Q: What is the target, and where does the antibody sit on it?

A: The target is a bacterial antibiotic biosynthesis monooxygenase. The site is mostly helical, mixes charged and hydrophobic side chains, and takes in a few strand residues. All structures and binding outcomes here are computed rather than measured.

Q: Here is the target sequence: MSGKLVVRMAELEIDPDQLEAYRALLAEEIEASVTLEDGVLSLHVVSIKDSPHKIRILEVYASSKAYEVHLRTPHFLKYKSGTAGMVTSLTLVDVEPVMMRAKP

And here is the starting Fv, numbered sequentially along each chain: VH: QVQLQESGAGLVKPSETLSLTCGVAGGDINLYFLSWIRQPPGKGLEWIGEIFDFELINYNPSLKSRVTISVDTSKSQFSLKLSSVTAADTAVYYCARSGDDEKITEAFVYWGQGTLVTVSS VL: DIQMTQSPSILSASVGDRVTITCRASQSIDDDLAWYQQKPGKAPTLVIYDASNLYSGVPSRFSGTESGTEFTLTISSLQPDDFATYYCQQYDDTPYTFGQGTKLEIK

Here is the predicted structure of the unmutated complex.
């Protein structure tokens, strides 16, 4: 299936007192998204070195429709609802893929 | 109980900005896909755009240069601004929510009552 | 943009009649289609979602079917409350678009 990829860079800051709880909810959401949604091609999560509360997520969806479907899933909505009080800052940056290569 | 209600000025002068607010009763407004839809008198429906928190904003390309949709979480409201209006923008404006708690669908399940905005000198 | 062509524009019928309204999409939209009913001075109300699913509380005389890009709303035995304007709407891709409407009038 070809289509124009949707690529997002999410930049989050998490309440340090709630970081462990946040990461548990995020891990559940990431696993469900990749496993259950064919349109979620990859989700890579990192923290800034020595700043574990500063999270960066590179999100790759097969299409705009795939992204819109993702936003309506129960696992995403559970994460969003459960983490709303833990996220102190969220910036979503739309990006254009220049090169995205990974080994199998 | 889900309830949506539009509010704002019913008369706007040409070239000015149409501004409406929709109150969304119920749970966290950021968990809902919310749209503005308009209907000129005696005519059909036109989707203006949608918003889901900060994750998704889509505008009808026919209006995108003039439209802004935004959400105010603290007031449980989302808003429409349409700049540089003309008589062609006279319509009943509706806010609407996709889906309900039980059915995951993009169809518009909940609608506000609608508010007429007239663009006239 | 996906165009939705709805027919007929006006349909005159009597109580008890079986009526059908057709909506054609300009491209494949899977089952991403809704039917709405609108009475004068009121907001639309959802009748059918995902092409064939009856929304909660809607009478069972309403049904929806699809064949390719053609979608049909059927009312099996028309009741007085059913005289209204009906719109189809696709939500397969943005901008979401509506048919131009079918006014169902009493004969």
């Amino acid at each position: 299936m070809s289509g124009k990829l949707v690529v997002r860079m999410a930049e989050l800051e998490i309440d340090p007192d709630q970081l462990e709880a946040y990461r548990a909810l995020l891990a559940e959401e990431i696993e469900a998204s990749v496993t259950l949604e064919d349109g979620v091609l990859s989700l890579h999560v990192v923290s800034i070195k020595d700043s574990p509360h500063k999270i960066r997520i590179l999100e790759v969806y097969a299409s705009s429709k795939a992204y819109e479907v993702h936003l309506r899933t129960p696992h995403f909505l559970k994460y969003k609802s459960g983490t709303a009080g833990m996220v102190t800052s969220l910036t979503l940056v739309d990006v254009e893929p220049v090169m995205m290569r990974a080994k199998p | 109980q889900v309830q949506l209600q539009e509010s704002g000025a019913g008369l706007v002068k040409p070239s000015e900005t149409l501004s409406l607010t929709c109150g969304v009763a119920g749970g966290d407004i950021n968990l809902y896909f919310l749209s503005w839809i308009r209907q000129p008198p005696g005519k059909g429906l036109e989707w203006i755009g949608e918003i889901f928190d900060f994750e998704l904003i889509n505008y009808n390309p026919s209006l995108k240069s003039r439209v802004t949709i935004s959400v105010d979480t603290s007031k449980s409201q989302f808003s429409l601004k349409l700049s540089s209006v003309t008589a062609a923008d006279t319509a009943v404006y509706y806010c609407a929510r996709s889906g309900d708690d039980e059915k995951i669908t993009e169809a518009f399940v909940y609608w506000g009552q609608g508010t007429l905005v007239t663009v006239s000198s | 943009d996906i165009q939705m062509t709805q027919s007929p524009s006006i349909l005159s019928a009597s109580v008890g009649d079986r009526v059908t309204i057709t909506c054609r999409a300009s491209q494949s939209i899977d089952d991403d289609l809704a039917w709405y009913q609108q009475k004068p001075g009121k907001a639309p109300t959802l009748v059918i979602y995902d092409a064939s699913n009856l929304y909660s509380g809607v009478p069972s005389r309403f049904s929806g079917t699809e064949s390719g890009t053609e979608f049909t709303l059927t009312i099996s035995s028309l009741q007085p409350d059913d005289f209204a304007t009906y719109y189809c709407q696709q939500y397969d891709d943005t901008p979401y678009t509506f048919g131009q409407g079918t006014k169902l009038e009493i004969k």

What happens with E to G at VH position 55, together with D to G at VL position 32 and D to S at VL position 92?

A: VH E55 forms a salt bridge with target K80, makes a backbone hydrogen bond with Y67, and lies against L71 and L92. VL D32 has no lasting contact, and VL D92 grazes target K65. This variant is expected to hurt badly, and it cannot be placed reliably on the target. Losing the glutamate's contacts is a plausible cause, though the swaps are not separated.

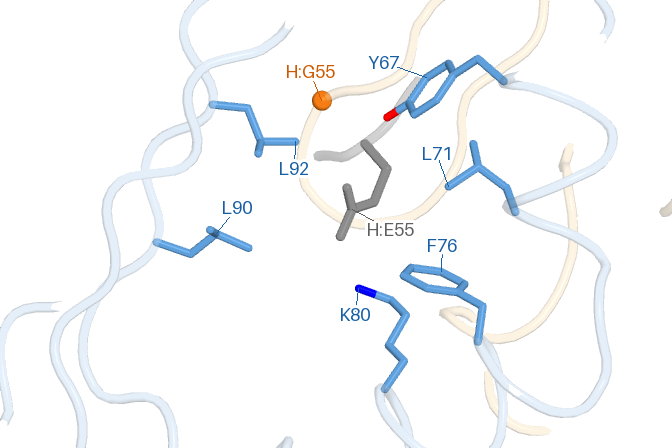
E to G at VH position 55 is overlaid on the parent's pose, with the old side chain gray, the new residue orange, and target Y67, L71, F76, K80, L90 and L92 blue. In every panel, a dashed line is a polar contact in that particular model; some don't hold up in repeat predictions, and the text doesn't count them.

Q: What about L to W at VH position 31, with D to N at VL position 32 and D to S at VL position 92?

A: VH L31 rests against target K80 and S81, while the two VL aspartates make little contact. These swaps are also expected to hurt severely, leaving no dependable pose. Tryptophan may be too bulky, but both variants so far remove the same VL aspartates, which could matter too.

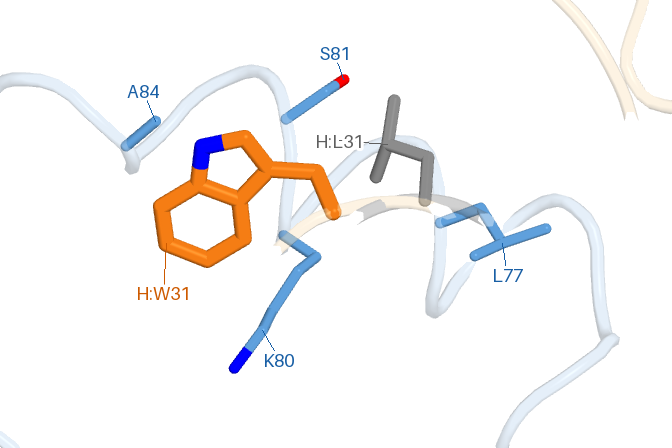
L to W at VH position 31 is shown with target L77, K80, S81 and A84.

Q: And I to D at VH position 104?

A: This CDR-H3 isoleucine touches target P74. Predicted binding is about the same, so the starting design remains the parent, the design on which further swaps are made. Aspartate finds no steady partner, suggesting that the P74 contact is dispensable.

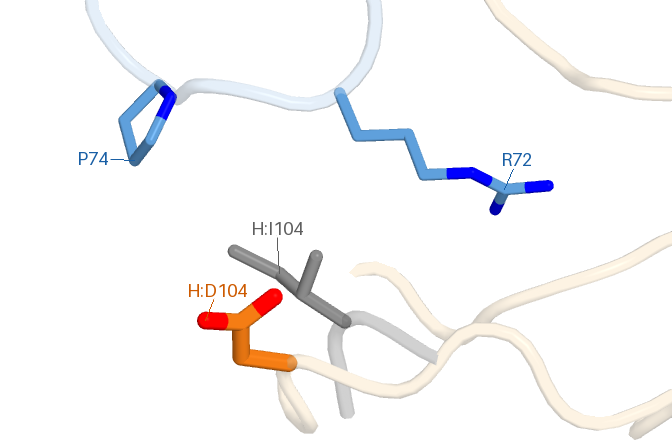
I to D at VH position 104 is shown with target R72 and P74.

Q: Suppose a variant combines N to S at VH position 30, S to T at VH position 98 and P to S at VL position 95?

A: VH N30 brushes target K80, and the other two have no stable contact. The combination is expected to help and becomes the parent. The new residues engage the target no more than the old ones, but VH T105 now lies against target R72. A subtle loop adjustment may be responsible, and no single swap can take the credit.

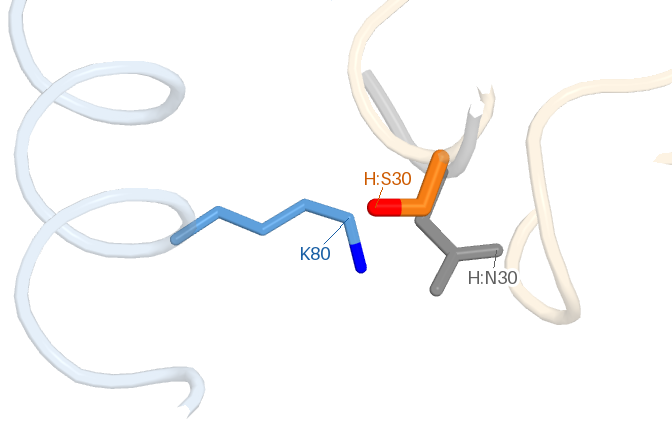
N to S at VH position 30 appears beside target K80.

Q: How does L to Y at VH position 56 fare?

A: In the parent, the leucine sits against target Y67, E68 and L71. The swap looks neutral and is not kept. Tyrosine covers the same residues, while VH E55 loses its contact with target L71, so the larger ring seems to offer no net gain.

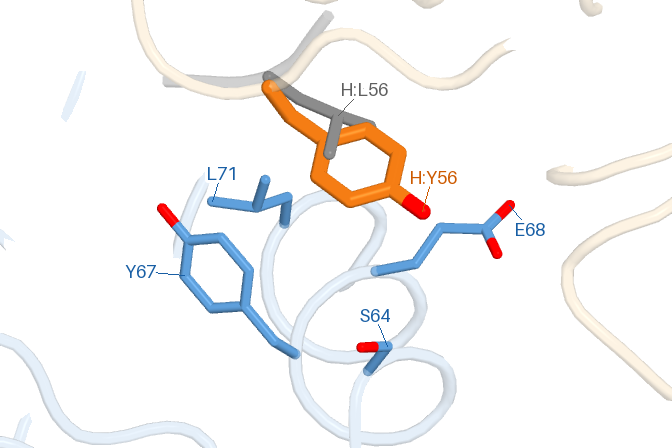
L to Y at VH position 56 is shown with target S64, Y67, E68 and L71.

Q: What about N to R at VH position 58?

A: The asparagine hydrogen-bonds to target E68. Little change is predicted, and it stays. Arginine forms a salt bridge with E68 but also approaches target R72, so attraction and repulsion may cancel.

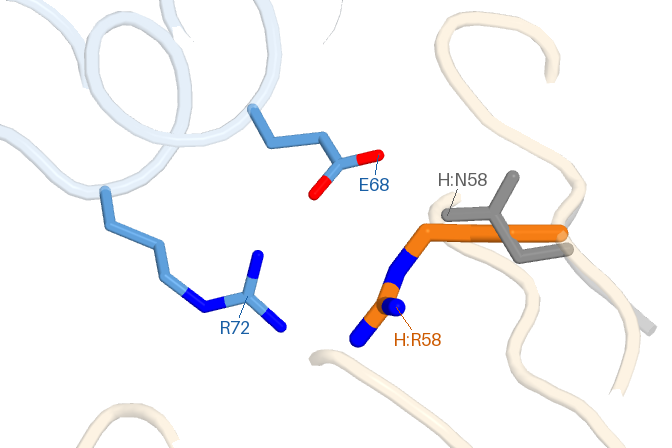
N to R at VH position 58 appears with target E68 and R72.

Q: And Y to Q at VL position 91?

A: This tyrosine has a backbone hydrogen bond with target K65. Replacing it is expected neither to help nor to hurt, so the parent stands. Glutamine only skims K65, which suggests that the bond contributes little.

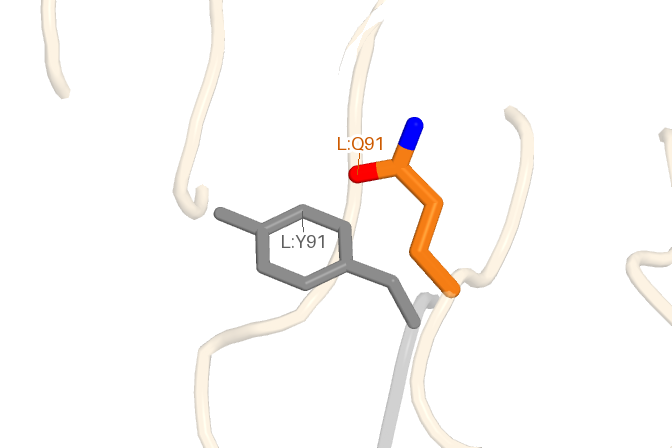
Y to Q at VL position 91 is shown with no target residue near enough to draw.

Q: What does F to Y at VH position 33 do?

A: This CDR-H1 phenylalanine presses against target L71 and R72. The swap is expected to hurt greatly, and no trustworthy pose emerges. Tyrosine adds only a hydroxyl, so the ring probably occupies a space with no room or no partner for that polar group.

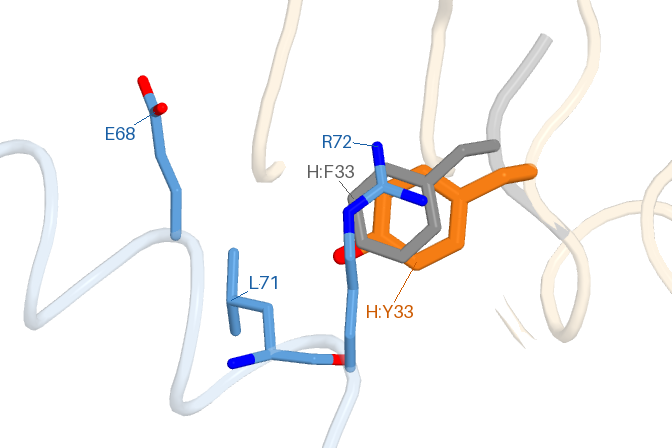
F to Y at VH position 33 is shown with target E68, L71 and R72.

Q: And F to S at that same position?

A: The ring on target L71 and R72 is again what changes. Serine, too, is expected to hurt badly, with the binding pose left uncertain. A small polar side chain presumably cannot replace the ring's hydrophobic surface, and the parent keeps phenylalanine.

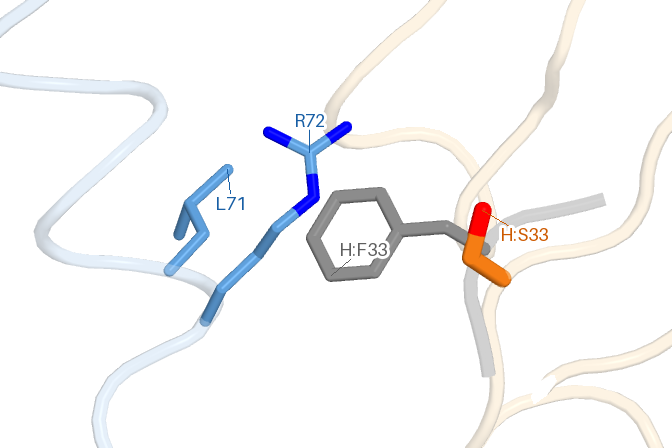
F to S at VH position 33 appears with target L71 and R72.

Q: How about D to V at VH position 101?

A: The aspartate just reaches target L77. The prediction hardly moves, and the swap is set aside. Valine settles against target P74 and L77, a reasonable hydrophobic match, but the added contact brings no evident benefit.

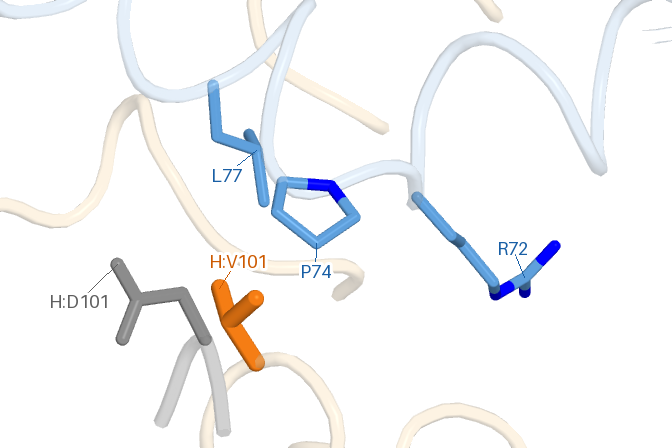
D to V at VH position 101 is shown with target R72, P74 and L77.

Q: What comes of F to L at VH position 54?

A: This phenylalanine leans on the target's strand residues L90 and L92. Leucine is expected to help, and this variant becomes the parent. It retains close contact only with L90, so the contacts do not explain the gain; it may simply fit more comfortably than the rigid ring.

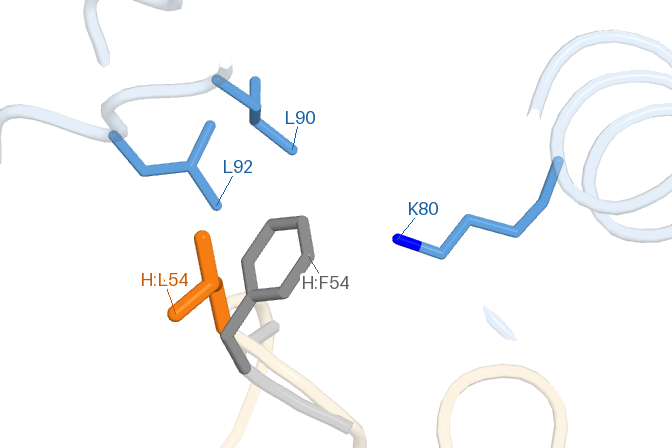
F to L at VH position 54 appears with target K80, L90 and L92.

Q: And L to W at VH position 34?

A: The leucine has no sustained contact with the target. This swap is expected to help and is carried forward. Tryptophan makes no steady contact either, but VH F33 now reaches target E68, and VH T98 hydrogen-bonds to target R72. Meanwhile VH E106 comes near the like-charged target E68, VH N58 loses its bond to that residue, and VH L54 and T105 loosen their packing against target L90 and R72, respectively. The benefit is probably indirect, through repositioning of the loops.

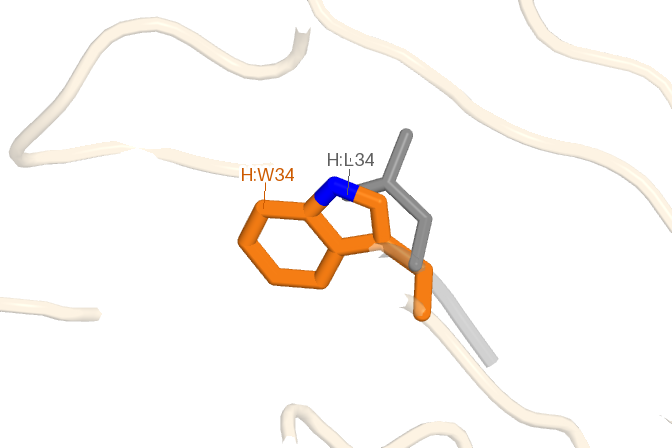
L to W at VH position 34 is shown with no target residue near enough to draw.

Q: What about S to E at VH position 30?

A: The serine lightly touches target K80. No real change is expected, so it remains. Glutamate lies against K80 without forming a salt bridge, perhaps because VH D53 and E55 already pair with that lysine.

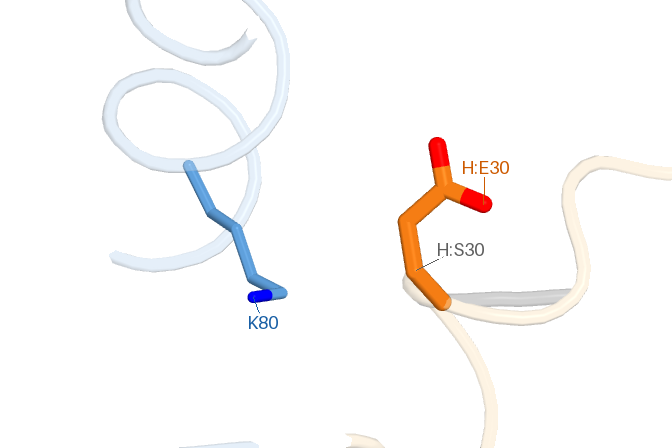
S to E at VH position 30 appears beside target K80.

Q: Suppose S to N at VH position 30 comes with E to F at VH position 106 and D to Y at VL position 92?

A: VH E106 forms salt bridges with target K65 and R72 but sits near the negative E68. VH S30 grazes target K80, and VL D92 grazes target K65. The variant is predicted to be level with the parent and is not adopted. Phenylalanine spreads across target K65, E68, V69 and R72, while the other two positions stay marginal. VH L54 and T105 regain their packing, and VL Y96 loses a hydrogen bond to target R72. New packing may offset the lost polar bonds, though the swaps cannot be judged individually.

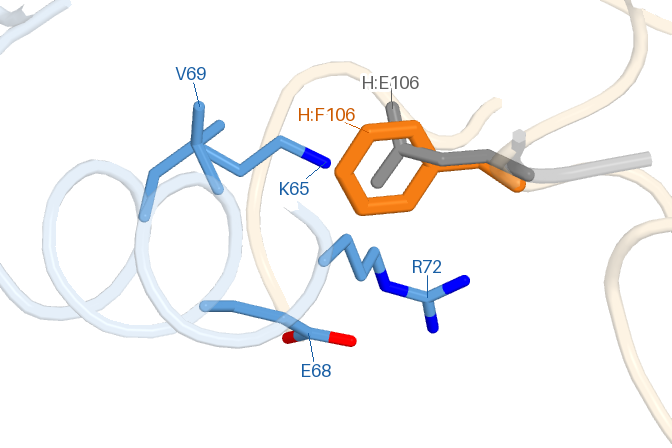
E to F at VH position 106 is shown with target K65, E68, V69 and R72.

Q: How does L to R at VH position 54 fare?

A: In this parent, the leucine only brushes target R8, L90 and L92. The expected effect is neutral, and leucine stays. Arginine rests on L90, possibly using the nonpolar stretch of its side chain as leucine would.

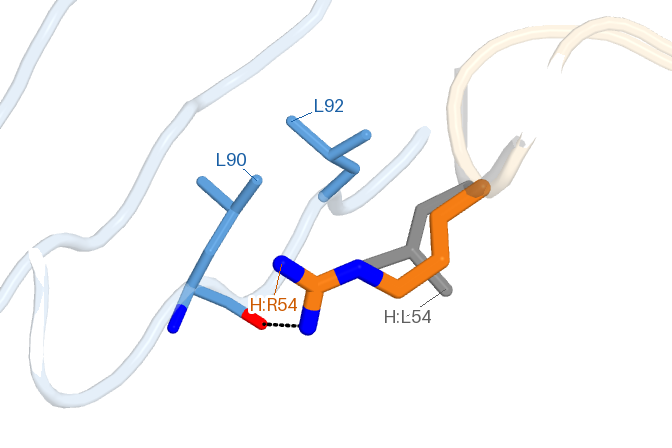
L to R at VH position 54 appears with target L90 and L92.

Q: What about F to W at VH position 33?

A: The phenylalanine now contacts target E68, L71 and R72. Tryptophan is expected to hurt sharply and gives no reliable pose. Taken with tyrosine and serine, this suggests a space closely matched to a plain phenyl ring.

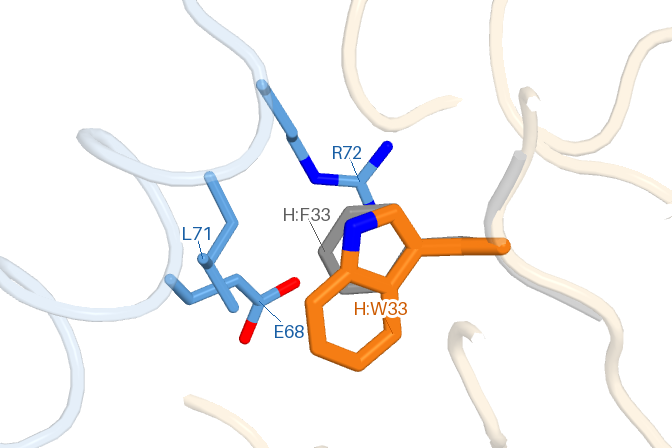
F to W at VH position 33 is overlaid on the parent's pose, with target E68, L71 and R72.

Q: And T to E at VH position 105?

A: The threonine makes a backbone hydrogen bond with target R72. Predicted binding is essentially unchanged, and the parent is retained. Glutamate keeps that bond, which probably depends little on the side chain.

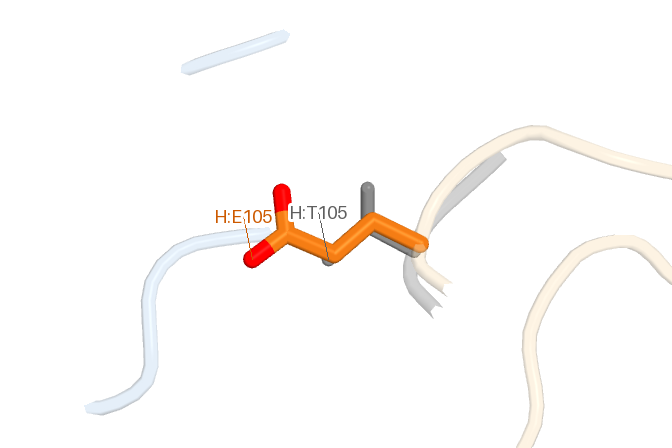
T to E at VH position 105 is shown without any target residues drawn.

Q: Which design comes out best overall?

A: It carries N to S at position 30, L to W at 34, F to L at 54 and S to T at 98 in VH, plus P to S at position 95 in VL. Together these are expected to help greatly relative to the start, and the interface is modelled with confidence.

Its sequence is: VH: QVQLQESGAGLVKPSETLSLTCGVAGGDISLYFWSWIRQPPGKGLEWIGEIFDLELINYNPSLKSRVTISVDTSKSQFSLKLSSVTAADTAVYYCARTGDDEKITEAFVYWGQGTLVTVSS VL: DIQMTQSPSILSASVGDRVTITCRASQSIDDDLAWYQQKPGKAPTLVIYDASNLYSGVPSRFSGTESGTEFTLTISSLQPDDFATYYCQQYDDTSYTFGQGTKLEIK

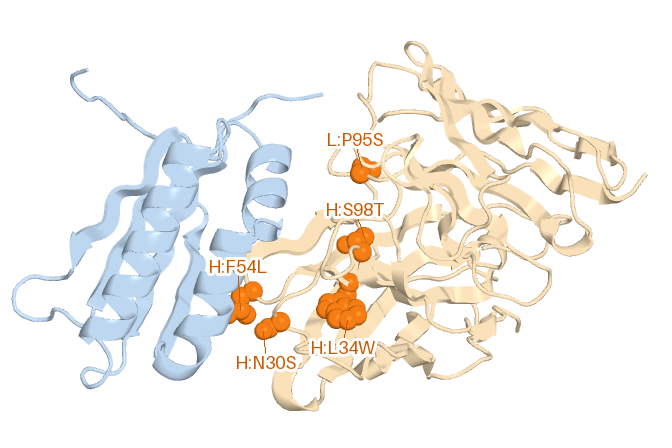
The whole complex shows the target in pale blue, the binder in pale orange, and side chains that differ from the start as orange spheres.

Q: So what does this target want from a binder?

A: The predictions favor a hydrophobic center with polar partners around it. VH F33, F52 and L56 surround target L71, with phenylalanine strongly preferred at 33 and tyrosine tolerated at 56. The acidic VH D53 and E55 pair with target K80, with VH L31 alongside. Target R72 takes salt bridges from VH E50 and E106 and hydrogen bonds from VH T98, VH T105 and VL Y96, although a variant with phenylalanine at VH 106 does about as well. Tryptophan is favored at VH 34, without steady target contact, and leucine or arginine suits VH 54.

They argue against shrinking, enlarging or adding a hydroxyl to VH F33. Glycine at VH 55 and tryptophan at VH 31 also call for caution, though that evidence comes from combined swaps. Extra packing or charge at VH 30, 58, 101, 104 or 105 brings little predicted gain.